# Fitting a nanobody to a mixed-charge, tyrosine-bearing site

A strand tyrosine stood out on this target surface: a broad aromatic ring among charged and polar neighbors, next to a phenylalanine in the adjoining loop. The target was the Impact N-terminal domain-containing protein from Halobacteroidaceae, and the sequence used may be only one domain of it. The binder was a nanobody, numbered here sequentially along its chain rather than by an antibody scheme.

Target sequence: MQDKYKTIAENYRVQLKIDKCTFVVSAANVQTVKGAEDFIARVAEEFPDVKHNDVYAFKIGLGSNSIEKASDAGEPAGSAGPPLLQAINGAEITNVVIVVTRYFGGKHGIGGLIRAYGKCGREVIKEAGVIEKERHLTIGIGVPYDSMGKVINDLEGHHGKIKDTKYTNDGVEVIAVMKPSYLEEFKERITEITGGQAEFRQLEEEFR

Starting nanobody: EVQLVESGGGLVQAGGSLRLSCVASGISIKDKILAWYRQPPGNERDWVATILDDDTSYADSVKGRFTVSRDNAKNTLYLQMNSLEPEDTATYYCWDKTSKIWGQGTLVTVSS

In silico complex, binder last:
Amino acid sequence: MQDKYKTIAENYRVQLKIDKCTFVVSAANVQTVKGAEDFIARVAEEFPDVKHNDVYAFKIGLGSNSIEKASDAGEPAGSAGPPLLQAINGAEITNVVIVVTRYFGGKHGIGGLIRAYGKCGREVIKEAGVIEKERHLTIGIGVPYDSMGKVINDLEGHHGKIKDTKYTNDGVEVIAVMKPSYLEEFKERITEITGGQAEFRQLEEEFR
Amino acid sequence: EVQLVESGGGLVQAGGSLRLSCVASGISIKDKILAWYRQPPGNERDWVATILDDDTSYADSVKGRFTVSRDNAKNTLYLQMNSLEPEDTATYYCWDKTSKIWGQGTLVTVSS
Repeated sequence: MQDKYKTIAENYRVQLKIDKCTFVVSAANVQTVKGAEDFIARVAEEFPDVKHNDVYAFKIGLGSNSIEKASDAGEPAGSAGPPLLQAINGAEITNVVIVVTRYFGGKHGIGGLIRAYGKCGREVIKEAGVIEKERHLTIGIGVPYDSMGKVINDLEGHHGKIKDTKYTNDGVEVIAVMKPSYLEEFKERITEITGGQAEFRQLEEEFR
Repeated sequence: EVQLVESGGGLVQAGGSLRLSCVASGISIKDKILAWYRQPPGNERDWVATILDDDTSYADSVKGRFTVSRDNAKNTLYLQMNSLEPEDTATYYCWDKTSKIWGQGTLVTVSS
């Protein structure tokens, strides 16, 4: 699991003229699907003179928990949103949304649109810049009482920070924060320490 | 620094005309998507008109009465307002949609 991720350095808007059409490309750093959706809605409100042109793509998170979405809006299927998403993935960034507003000035074939929207994605990412950031995981570790001391010592002696401890009739749940790269090694050690009685749950990601 | 400065507002009787100007500095208005908005007293800003190159569009409430234009040599956006109605009373703003820069506004008051 990666301890670091890349995203755009700042929110940015760029205007491109490709053939006879003008494209306004808006990008933002967002950390949730709702944040991406709110940005898409705000951009649409800025262009009341343009109907049916809410082309977008976004990516949230990393790995198997990542969420990717693209929309062609009123464009031909596959011609707009997918090229934008490809630009995001090609730049190896996440936690980003891109919205494109097209002022019609002439016809494009589907191939021309694919190329134009791909250029829109690449250009706004280039102009916004790319930076590297850190992430951490919050994990719940349910263990028997007789293993609690060893688990706490392991966390405090290694790369984990204890946030909270919740006591139950059957044991304790320790809430800890650690780098993603430590998680698998940590699980292996705690499973050995507890004789297979530990229960793990991932509570949240922190994008710093 | 980029600035947009509106002028030409004032008091006019219903049926009258005014011409608003928006002078840009720090950017060229050529090839920009430029718009006029208005904010009636106590209300939200409403879109009025947009110009991109020679293509114009208008809100239904002003279509046929208002004309947006620009002079690239003077770096100036215009709004010609004819057949003014009391409902046109508002502070008028120019806006560059790409840079997201607003002007300061100019007040138009249309008396009945």

The tyrosine is target Tyr103. Around it lay the basic strand residue Arg13, with Val14, Gln15, Thr22 and Val24, then the acidic helix residue Glu46 and the loop from Phe47 to Val50. In the starting model, nanobody Lys97 and Lys100 met the acidic side of the site, Ile33 and Leu52 lay against Tyr103, and Trp47 and Thr50 covered the loop at Asp49.

The structures are computed, and every effect below is a structure prediction model's score of the interface, unconfirmed by experiment. Each mutant was compared with the template, meaning the best design so far, and replaced it only when predicted to be better.

## 1. p.Ile33Ala

Ile33, in CDR1 of the nanobody, lay against target Gln15 and Tyr103. The mutation to alanine kept a nonpolar side chain but removed most of its bulk.

With p.Ile33Ala introduced, the predicted affinity of the nanobody for the target fell, and the template was retained. Ala33 still touched Tyr103 but had lost Gln15, while nanobody Thr98 picked up a contact with Val14. The likely reason is size: alanine offers less nonpolar surface to cover the tyrosine.

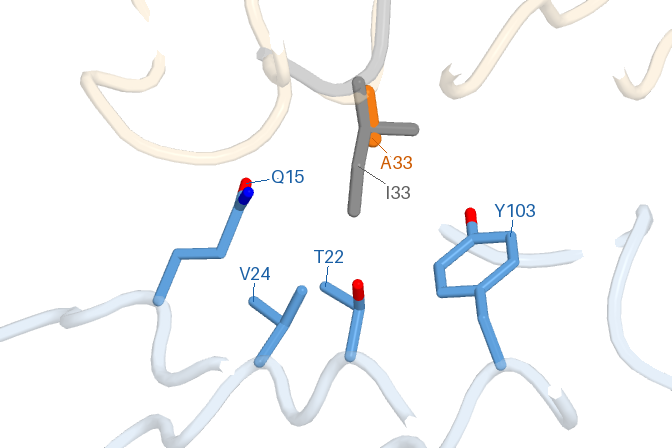
Close-up of p.Ile33Ala with target residues Gln15, Thr22, Val24 and Tyr103; the old side chain is gray, the new one orange and the target's residues blue. Here and below, any dashes link polar atoms that lie close in one sampled model; the text counts only contacts that most of the models share.

## 2. p.Thr98Gln

Thr98, in CDR3, both hydrogen-bonded to target Gln15 and rested against it. Glutamine is also polar and uncharged, but longer.

Modelled annotation for p.Thr98Gln: strongly affinity-reducing. The template stayed in place. The model no longer settled on a trustworthy arrangement here, so no new contacts could be read. The longer side chain may simply have been too large for the space that threonine occupied.

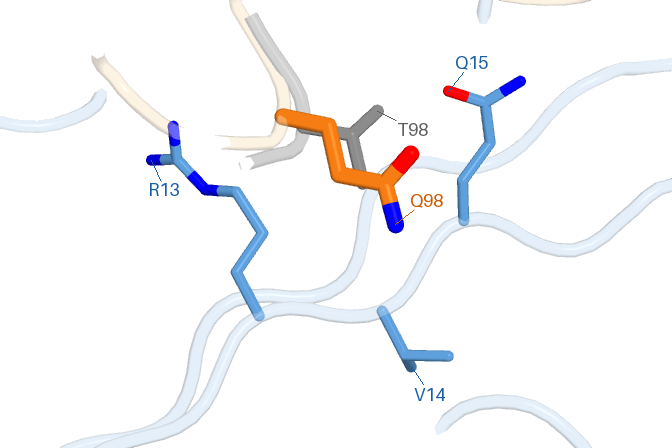
Close-up of p.Thr98Gln with target residues Arg13, Val14 and Gln15.

## 3. p.Lys100Arg

Lys100, also in CDR3, formed a salt bridge with target Glu46 while lying against Arg13, a neighbor of like charge. The mutation to arginine preserved the positive charge.

Flagging p.Lys100Arg: probably tighter than the template, by prediction, so this mutant became the new template. Arg100 kept the salt bridge to Glu46 and the contact with Arg13. Elsewhere, Lys97 gained a hydrogen bond to Tyr103, and Thr98 kept its hydrogen bond to Gln15 but no longer packed against it. Arginine's charge is spread over a wider, flat group, which may suit a site holding both an acid and another arginine.

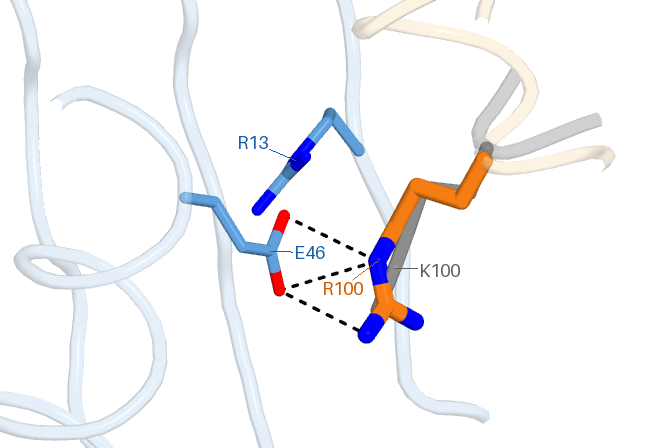
Close-up of p.Lys100Arg with target residues Arg13 and Glu46.

## 4. p.Asp53Lys

Asp53, in CDR2, formed a salt bridge with target Lys17, at the edge of the site. The mutation to lysine reversed its charge.

With p.Asp53Lys introduced, the predicted affinity of the nanobody for the target held steady, and the template was unchanged. Lys53 now sat near Lys17 with the same charge. Trading attraction for repulsion at no predicted cost suggests that the original salt bridge contributed little.

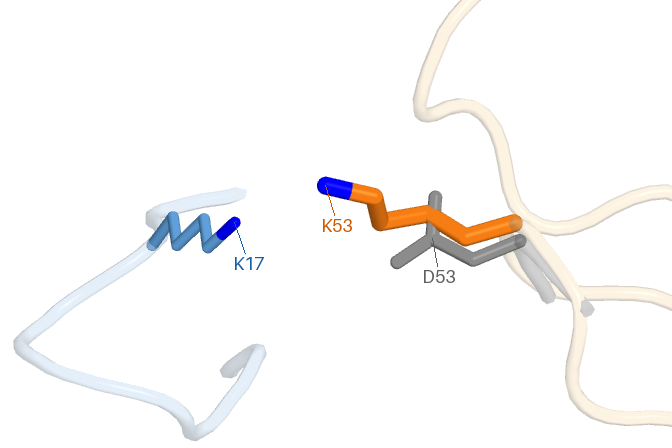
Close-up of p.Asp53Lys with target residue Lys17.

## 5. p.Asp53Asn

The same Asp53, still paired with target Lys17 in the template, was next changed to asparagine, which is similar in size but uncharged.

Modelled annotation for p.Asp53Asn: affinity-neutral. The template was kept. Asn53 made no lasting contact with the target, though Thr98 regained its packing against Gln15. As with lysine, the likely reading is that the charge pair with Lys17 mattered little.

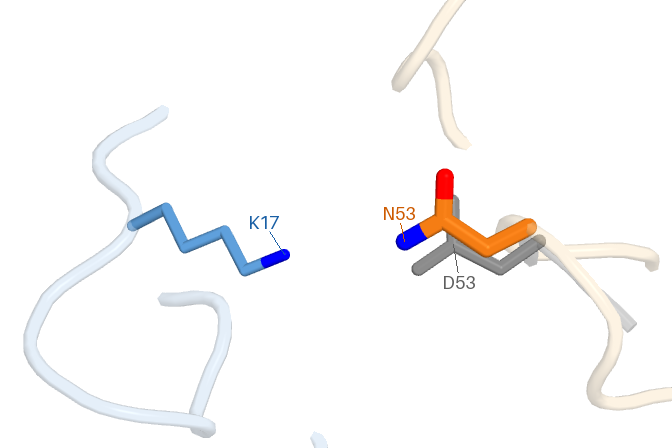
Close-up of p.Asp53Asn with target residue Lys17.

## 6. p.Ser57Arg

Ser57, near the end of CDR2, only grazed target Asp49. The mutation to arginine put a long, positively charged side chain in place of a short polar one.

Flagging p.Ser57Arg: probably tighter than the template, by prediction, and it was carried forward as the new template. The side chain of Arg57 hydrogen-bonded to the backbone of Asp49 and lay against Tyr103. Its added length probably allowed it to use both the loop and the aromatic ring, which serine could hardly do.

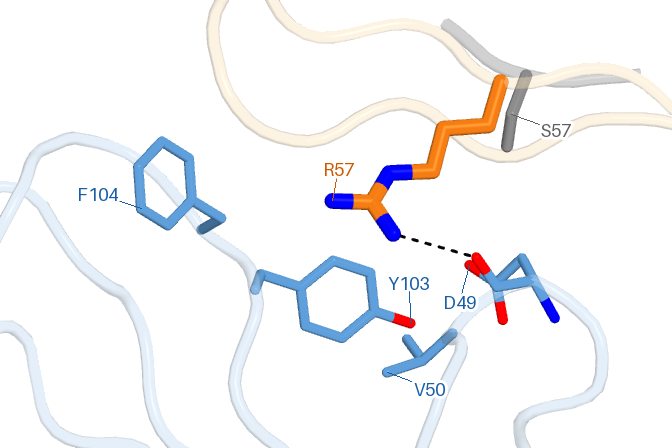
Close-up of p.Ser57Arg with target residues Asp49, Val50, Tyr103 and Phe104.

## 7. p.Lys32Leu/p.Asp53Ser/p.Trp95Thr

Three mutations arrived together. Lys32, in CDR1, had only marginal contact with target Gln15; Asp53 held its salt bridge with Lys17; and Trp95, in CDR3, lay against Glu46. They became leucine, serine and threonine.

With p.Lys32Leu/p.Asp53Ser/p.Trp95Thr introduced, the predicted affinity of the nanobody for the target rose, and this mutant became the template. Leu32 remained marginal, while Ser53 and Thr95 made no lasting contact. Thr98 now also reached Arg13 and Val14, but Lys97 lost its hydrogen bond to Tyr103. The broader reach of Thr98 may have helped, yet nothing here separates the three mutations, so none can be credited alone.

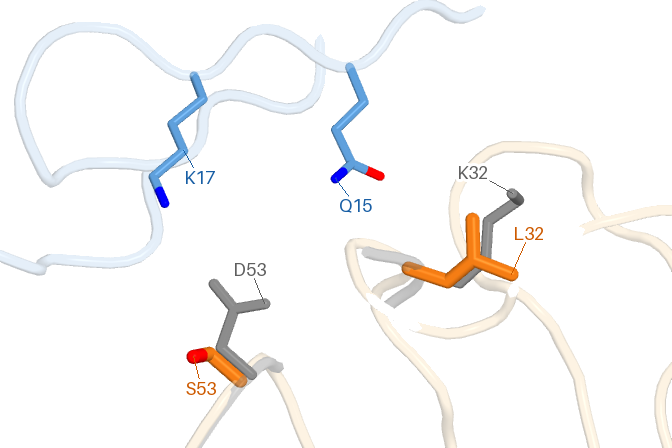
Close-up of p.Asp53Ser and p.Lys32Leu, two of the three mutations, with target residues Gln15 and Lys17.

## 8. p.Lys97Pro

Lys97, in CDR3, was the busiest residue in the template. Its backbone hydrogen-bonded to target Arg13, and its side chain hydrogen-bonded to the backbone of Glu46, packed on Phe47 and formed a salt bridge with Asp49. Proline is compact and uncharged.

Modelled annotation for p.Lys97Pro: strongly affinity-reducing. The template stood. Pro97 retained the backbone hydrogen bond to Arg13 and the contact with Phe47, but lost the links to Glu46 and Asp49. The missing positive charge is the likeliest explanation.

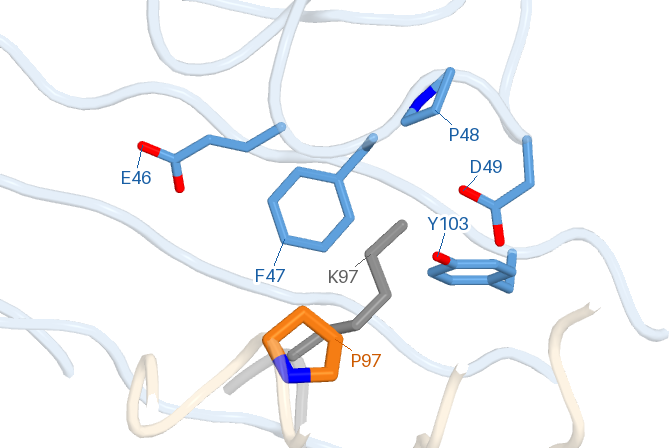
Close-up of p.Lys97Pro with target residues Glu46, Phe47, Pro48, Asp49 and Tyr103.

## 9. p.Thr98Val

In the current template, Thr98 packed on target Arg13, Val14 and Gln15 and hydrogen-bonded to Gln15. Valine has nearly the same size and shape but no hydroxyl group.

Flagging p.Thr98Val: probably indistinguishable from the template, by prediction, which was therefore kept. Val98 lost the hydrogen bond, held the three packing contacts and added Val24. Extra nonpolar contact may have offset the lost polar one.

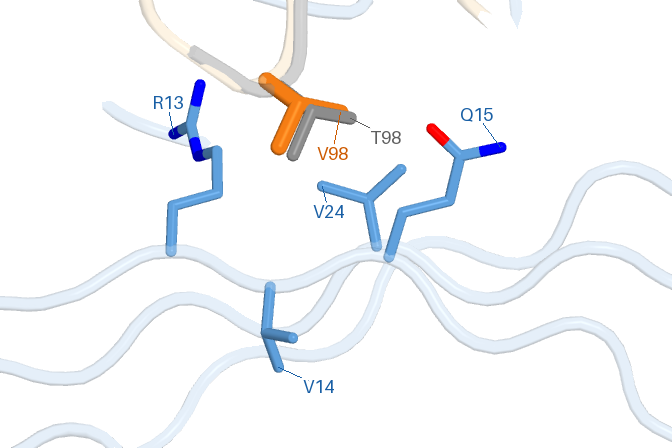
Close-up of p.Thr98Val with target residues Arg13, Val14, Gln15 and Val24.

## 10. p.Asp31Gly

Asp31, in CDR1, met target Gln15 through a hydrogen bond from its backbone, not its side chain. Glycine removed the side chain altogether.

With p.Asp31Gly introduced, the predicted affinity of the nanobody for the target held steady, and the template remained. Gly31 made the same backbone hydrogen bond to Gln15. That fits a position whose side chain added little.

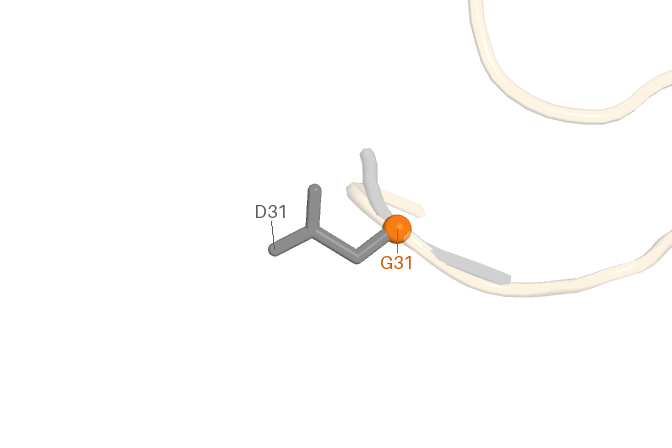
Close-up of p.Asp31Gly, with no target residue close enough to be drawn.

## 11. p.Ile33Val/p.Leu52Val/p.Thr98Val

This mutant placed valine at three positions. Ile33 lay against target Gln15 and Tyr103, Leu52 in CDR2 against Thr22 and Tyr103, and Thr98 against Arg13, Val14 and Gln15, with its hydrogen bond to Gln15.

Modelled annotation for p.Ile33Val/p.Leu52Val/p.Thr98Val: affinity-neutral. The template was kept. Val33 held Tyr103 but lost Gln15, Val52 kept both contacts, and Val98 exchanged its hydrogen bond for packing on Val24. Ser53 also gained a hydrogen bond to Lys17. Valine probably preserved enough nonpolar bulk overall, although opposing effects could be hidden in the combination.

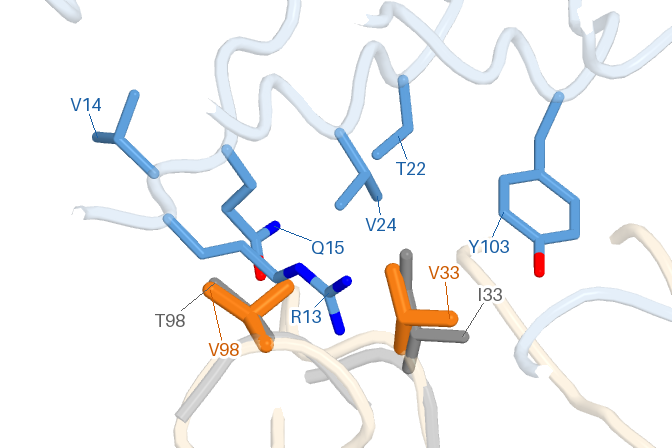
Close-up of p.Thr98Val and p.Ile33Val, two of the three mutations, with target residues Arg13, Val14, Gln15, Thr22, Val24 and Tyr103.

## 12. p.Thr50Asn

Thr50, in CDR2, hydrogen-bonded to target Asp49 and packed against it. Asparagine is polar too, but lacks threonine's methyl group and is slightly larger.

Flagging p.Thr50Asn: probably much looser than the template, by prediction, which stayed in place. Yet Asn50 kept both interactions with Asp49 and even added a hydrogen bond to Tyr103. The contacts do not explain the large drop.

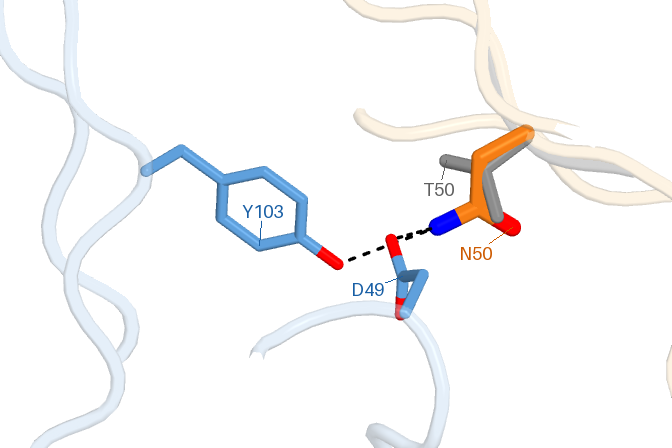
Close-up of p.Thr50Asn with target residues Asp49 and Tyr103.

## 13. p.Asp31Gly/p.Ile33Val/p.Leu52Val

Here the glycine at 31 was combined with valines at 33 and 52. In the template, Asp31 made its backbone hydrogen bond to target Gln15, Ile33 touched Gln15 and Tyr103, and Leu52 touched Thr22 and Tyr103.

With p.Asp31Gly/p.Ile33Val/p.Leu52Val introduced, the predicted affinity of the nanobody for the target held steady, and the template did not change. Only the contact between residue 33 and Gln15 disappeared. The retained nonpolar cover on Tyr103 probably accounts for the small effect.

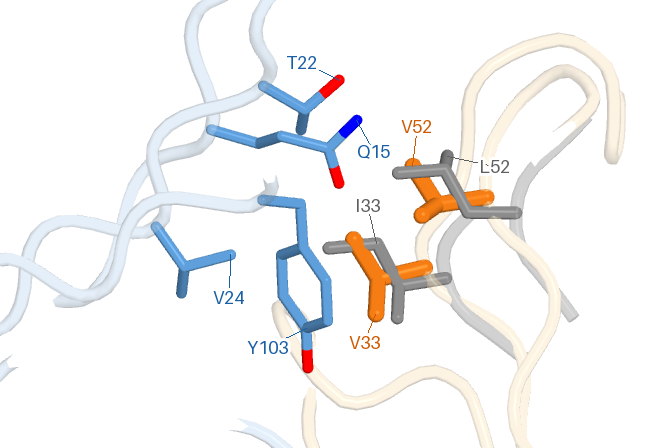
Close-up of p.Ile33Val and p.Leu52Val, two of the three mutations, with target residues Gln15, Thr22, Val24 and Tyr103.

## 14. p.Leu52Met

Leu52 packed on target Thr22 and Tyr103. Methionine is also nonpolar, but its side chain is longer and unbranched.

Modelled annotation for p.Leu52Met: affinity-reducing. The template was retained. Met52 touched the same two residues, so the contacts leave the loss unexplained.

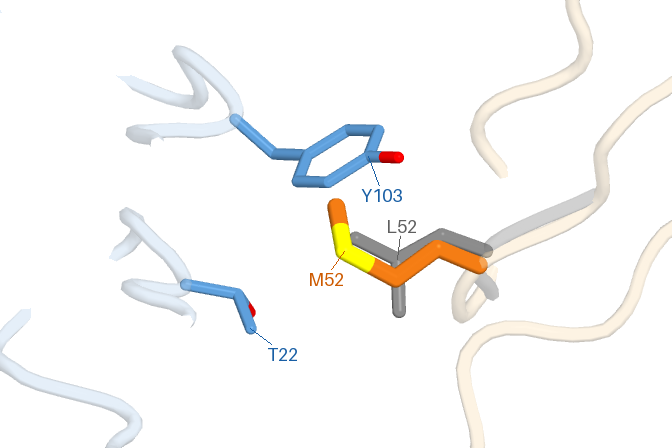
Close-up of p.Leu52Met with target residues Thr22 and Tyr103.

## 15. p.Ile33Val/p.Lys97Pro/p.Thr98Val

This mutant joined valines at 33 and 98 to proline at 97. The template residues were Ile33, on target Gln15 and Tyr103; Lys97, bound to Arg13, Glu46, Phe47 and Asp49; and Thr98, on Arg13, Val14 and Gln15.

Flagging p.Ile33Val/p.Lys97Pro/p.Thr98Val: probably looser than the template, by prediction, which was kept. Pro97 again lost Glu46 and Asp49. Val33 gained a backbone hydrogen bond to Gln15, Val98 exchanged Gln15 for Val24, and Leu52 lost Thr22. Ser53 and Asp54 both engaged Lys17. The lost lysine charge is the likeliest cause, since p.Lys97Pro alone was also unfavorable, but the combination does not prove it.

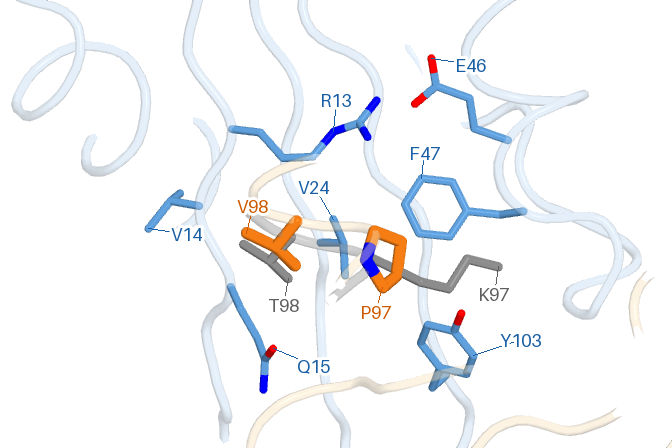
Close-up of p.Thr98Val and p.Lys97Pro, two of the three mutations, with target residues Arg13, Val14, Gln15, Val24, Glu46, Phe47 and Tyr103.

## 16. p.Lys97Tyr

Lys97 still held its full set of contacts with target Arg13, Glu46, Phe47 and Asp49. Tyrosine offered an aromatic ring in place of the charged chain.

With p.Lys97Tyr introduced, the predicted affinity of the nanobody for the target fell sharply, and the template stood. No reliable placement emerged, so the new contacts are unknown. Tyrosine cannot supply lysine's positive charge to Asp49, which may be why it was a poor substitute.

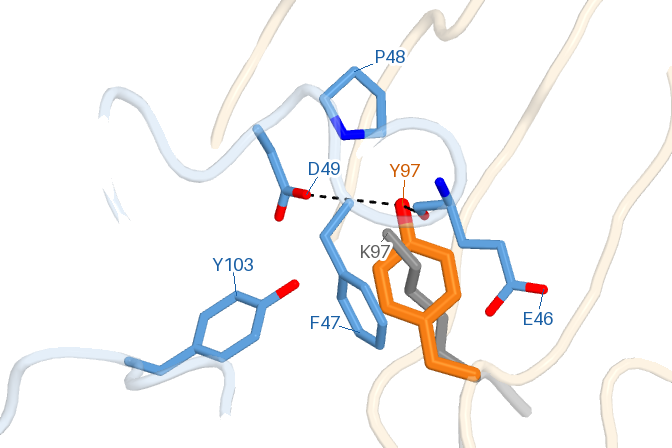
Close-up of p.Lys97Tyr with target residues Glu46, Phe47, Pro48, Asp49 and Tyr103.

## The final design

The best design overall was the triple mutant p.Lys32Leu/p.Asp53Ser/p.Trp95Thr, built on p.Lys100Arg and p.Ser57Arg. It was predicted to be far better than the starting nanobody, with a confidently modelled interface.

Final nanobody: EVQLVESGGGLVQAGGSLRLSCVASGISIKDLILAWYRQPPGNERDWVATILSDDTRYADSVKGRFTVSRDNAKNTLYLQMNSLEPEDTATYYCTDKTSRIWGQGTLVTVSS

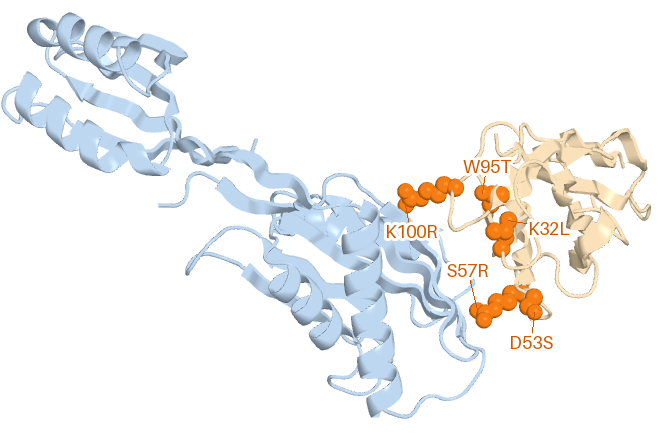
The whole final complex, with the target pale blue, the nanobody pale orange and the side chains that differ from the start shown as orange spheres.

## What this target wants from a binder

The predictions favor positive charge facing the acidic side of the site. Lysine at 97 appears central: it reached Glu46 and Asp49, and both replacements tried alone, proline and tyrosine, were predicted to be far worse. Arginine was favored over lysine at 100, facing Glu46, and over serine at 57, where it reached Asp49 and Tyr103.

Tyr103 calls for nonpolar cover. At 33, isoleucine was favored over alanine, and valine was tolerated within combinations. At 52, leucine was favored over methionine, with valine again tolerated only as part of a group.

Position 98 favors a compact side chain, either threonine or valine, and glutamine is best avoided. Threonine at 50 is worth keeping against Asp49, since asparagine was predicted to be much worse for reasons the contacts do not show.

Other positions look freer. At 31 the backbone makes the contact, so glycine sufficed. At 53, losing the salt bridge to Lys17 carried no predicted cost when lysine or asparagine was tried alone. Leucine at 32, serine at 53 and threonine at 95 were favored only as a set, so their separate worth remains open.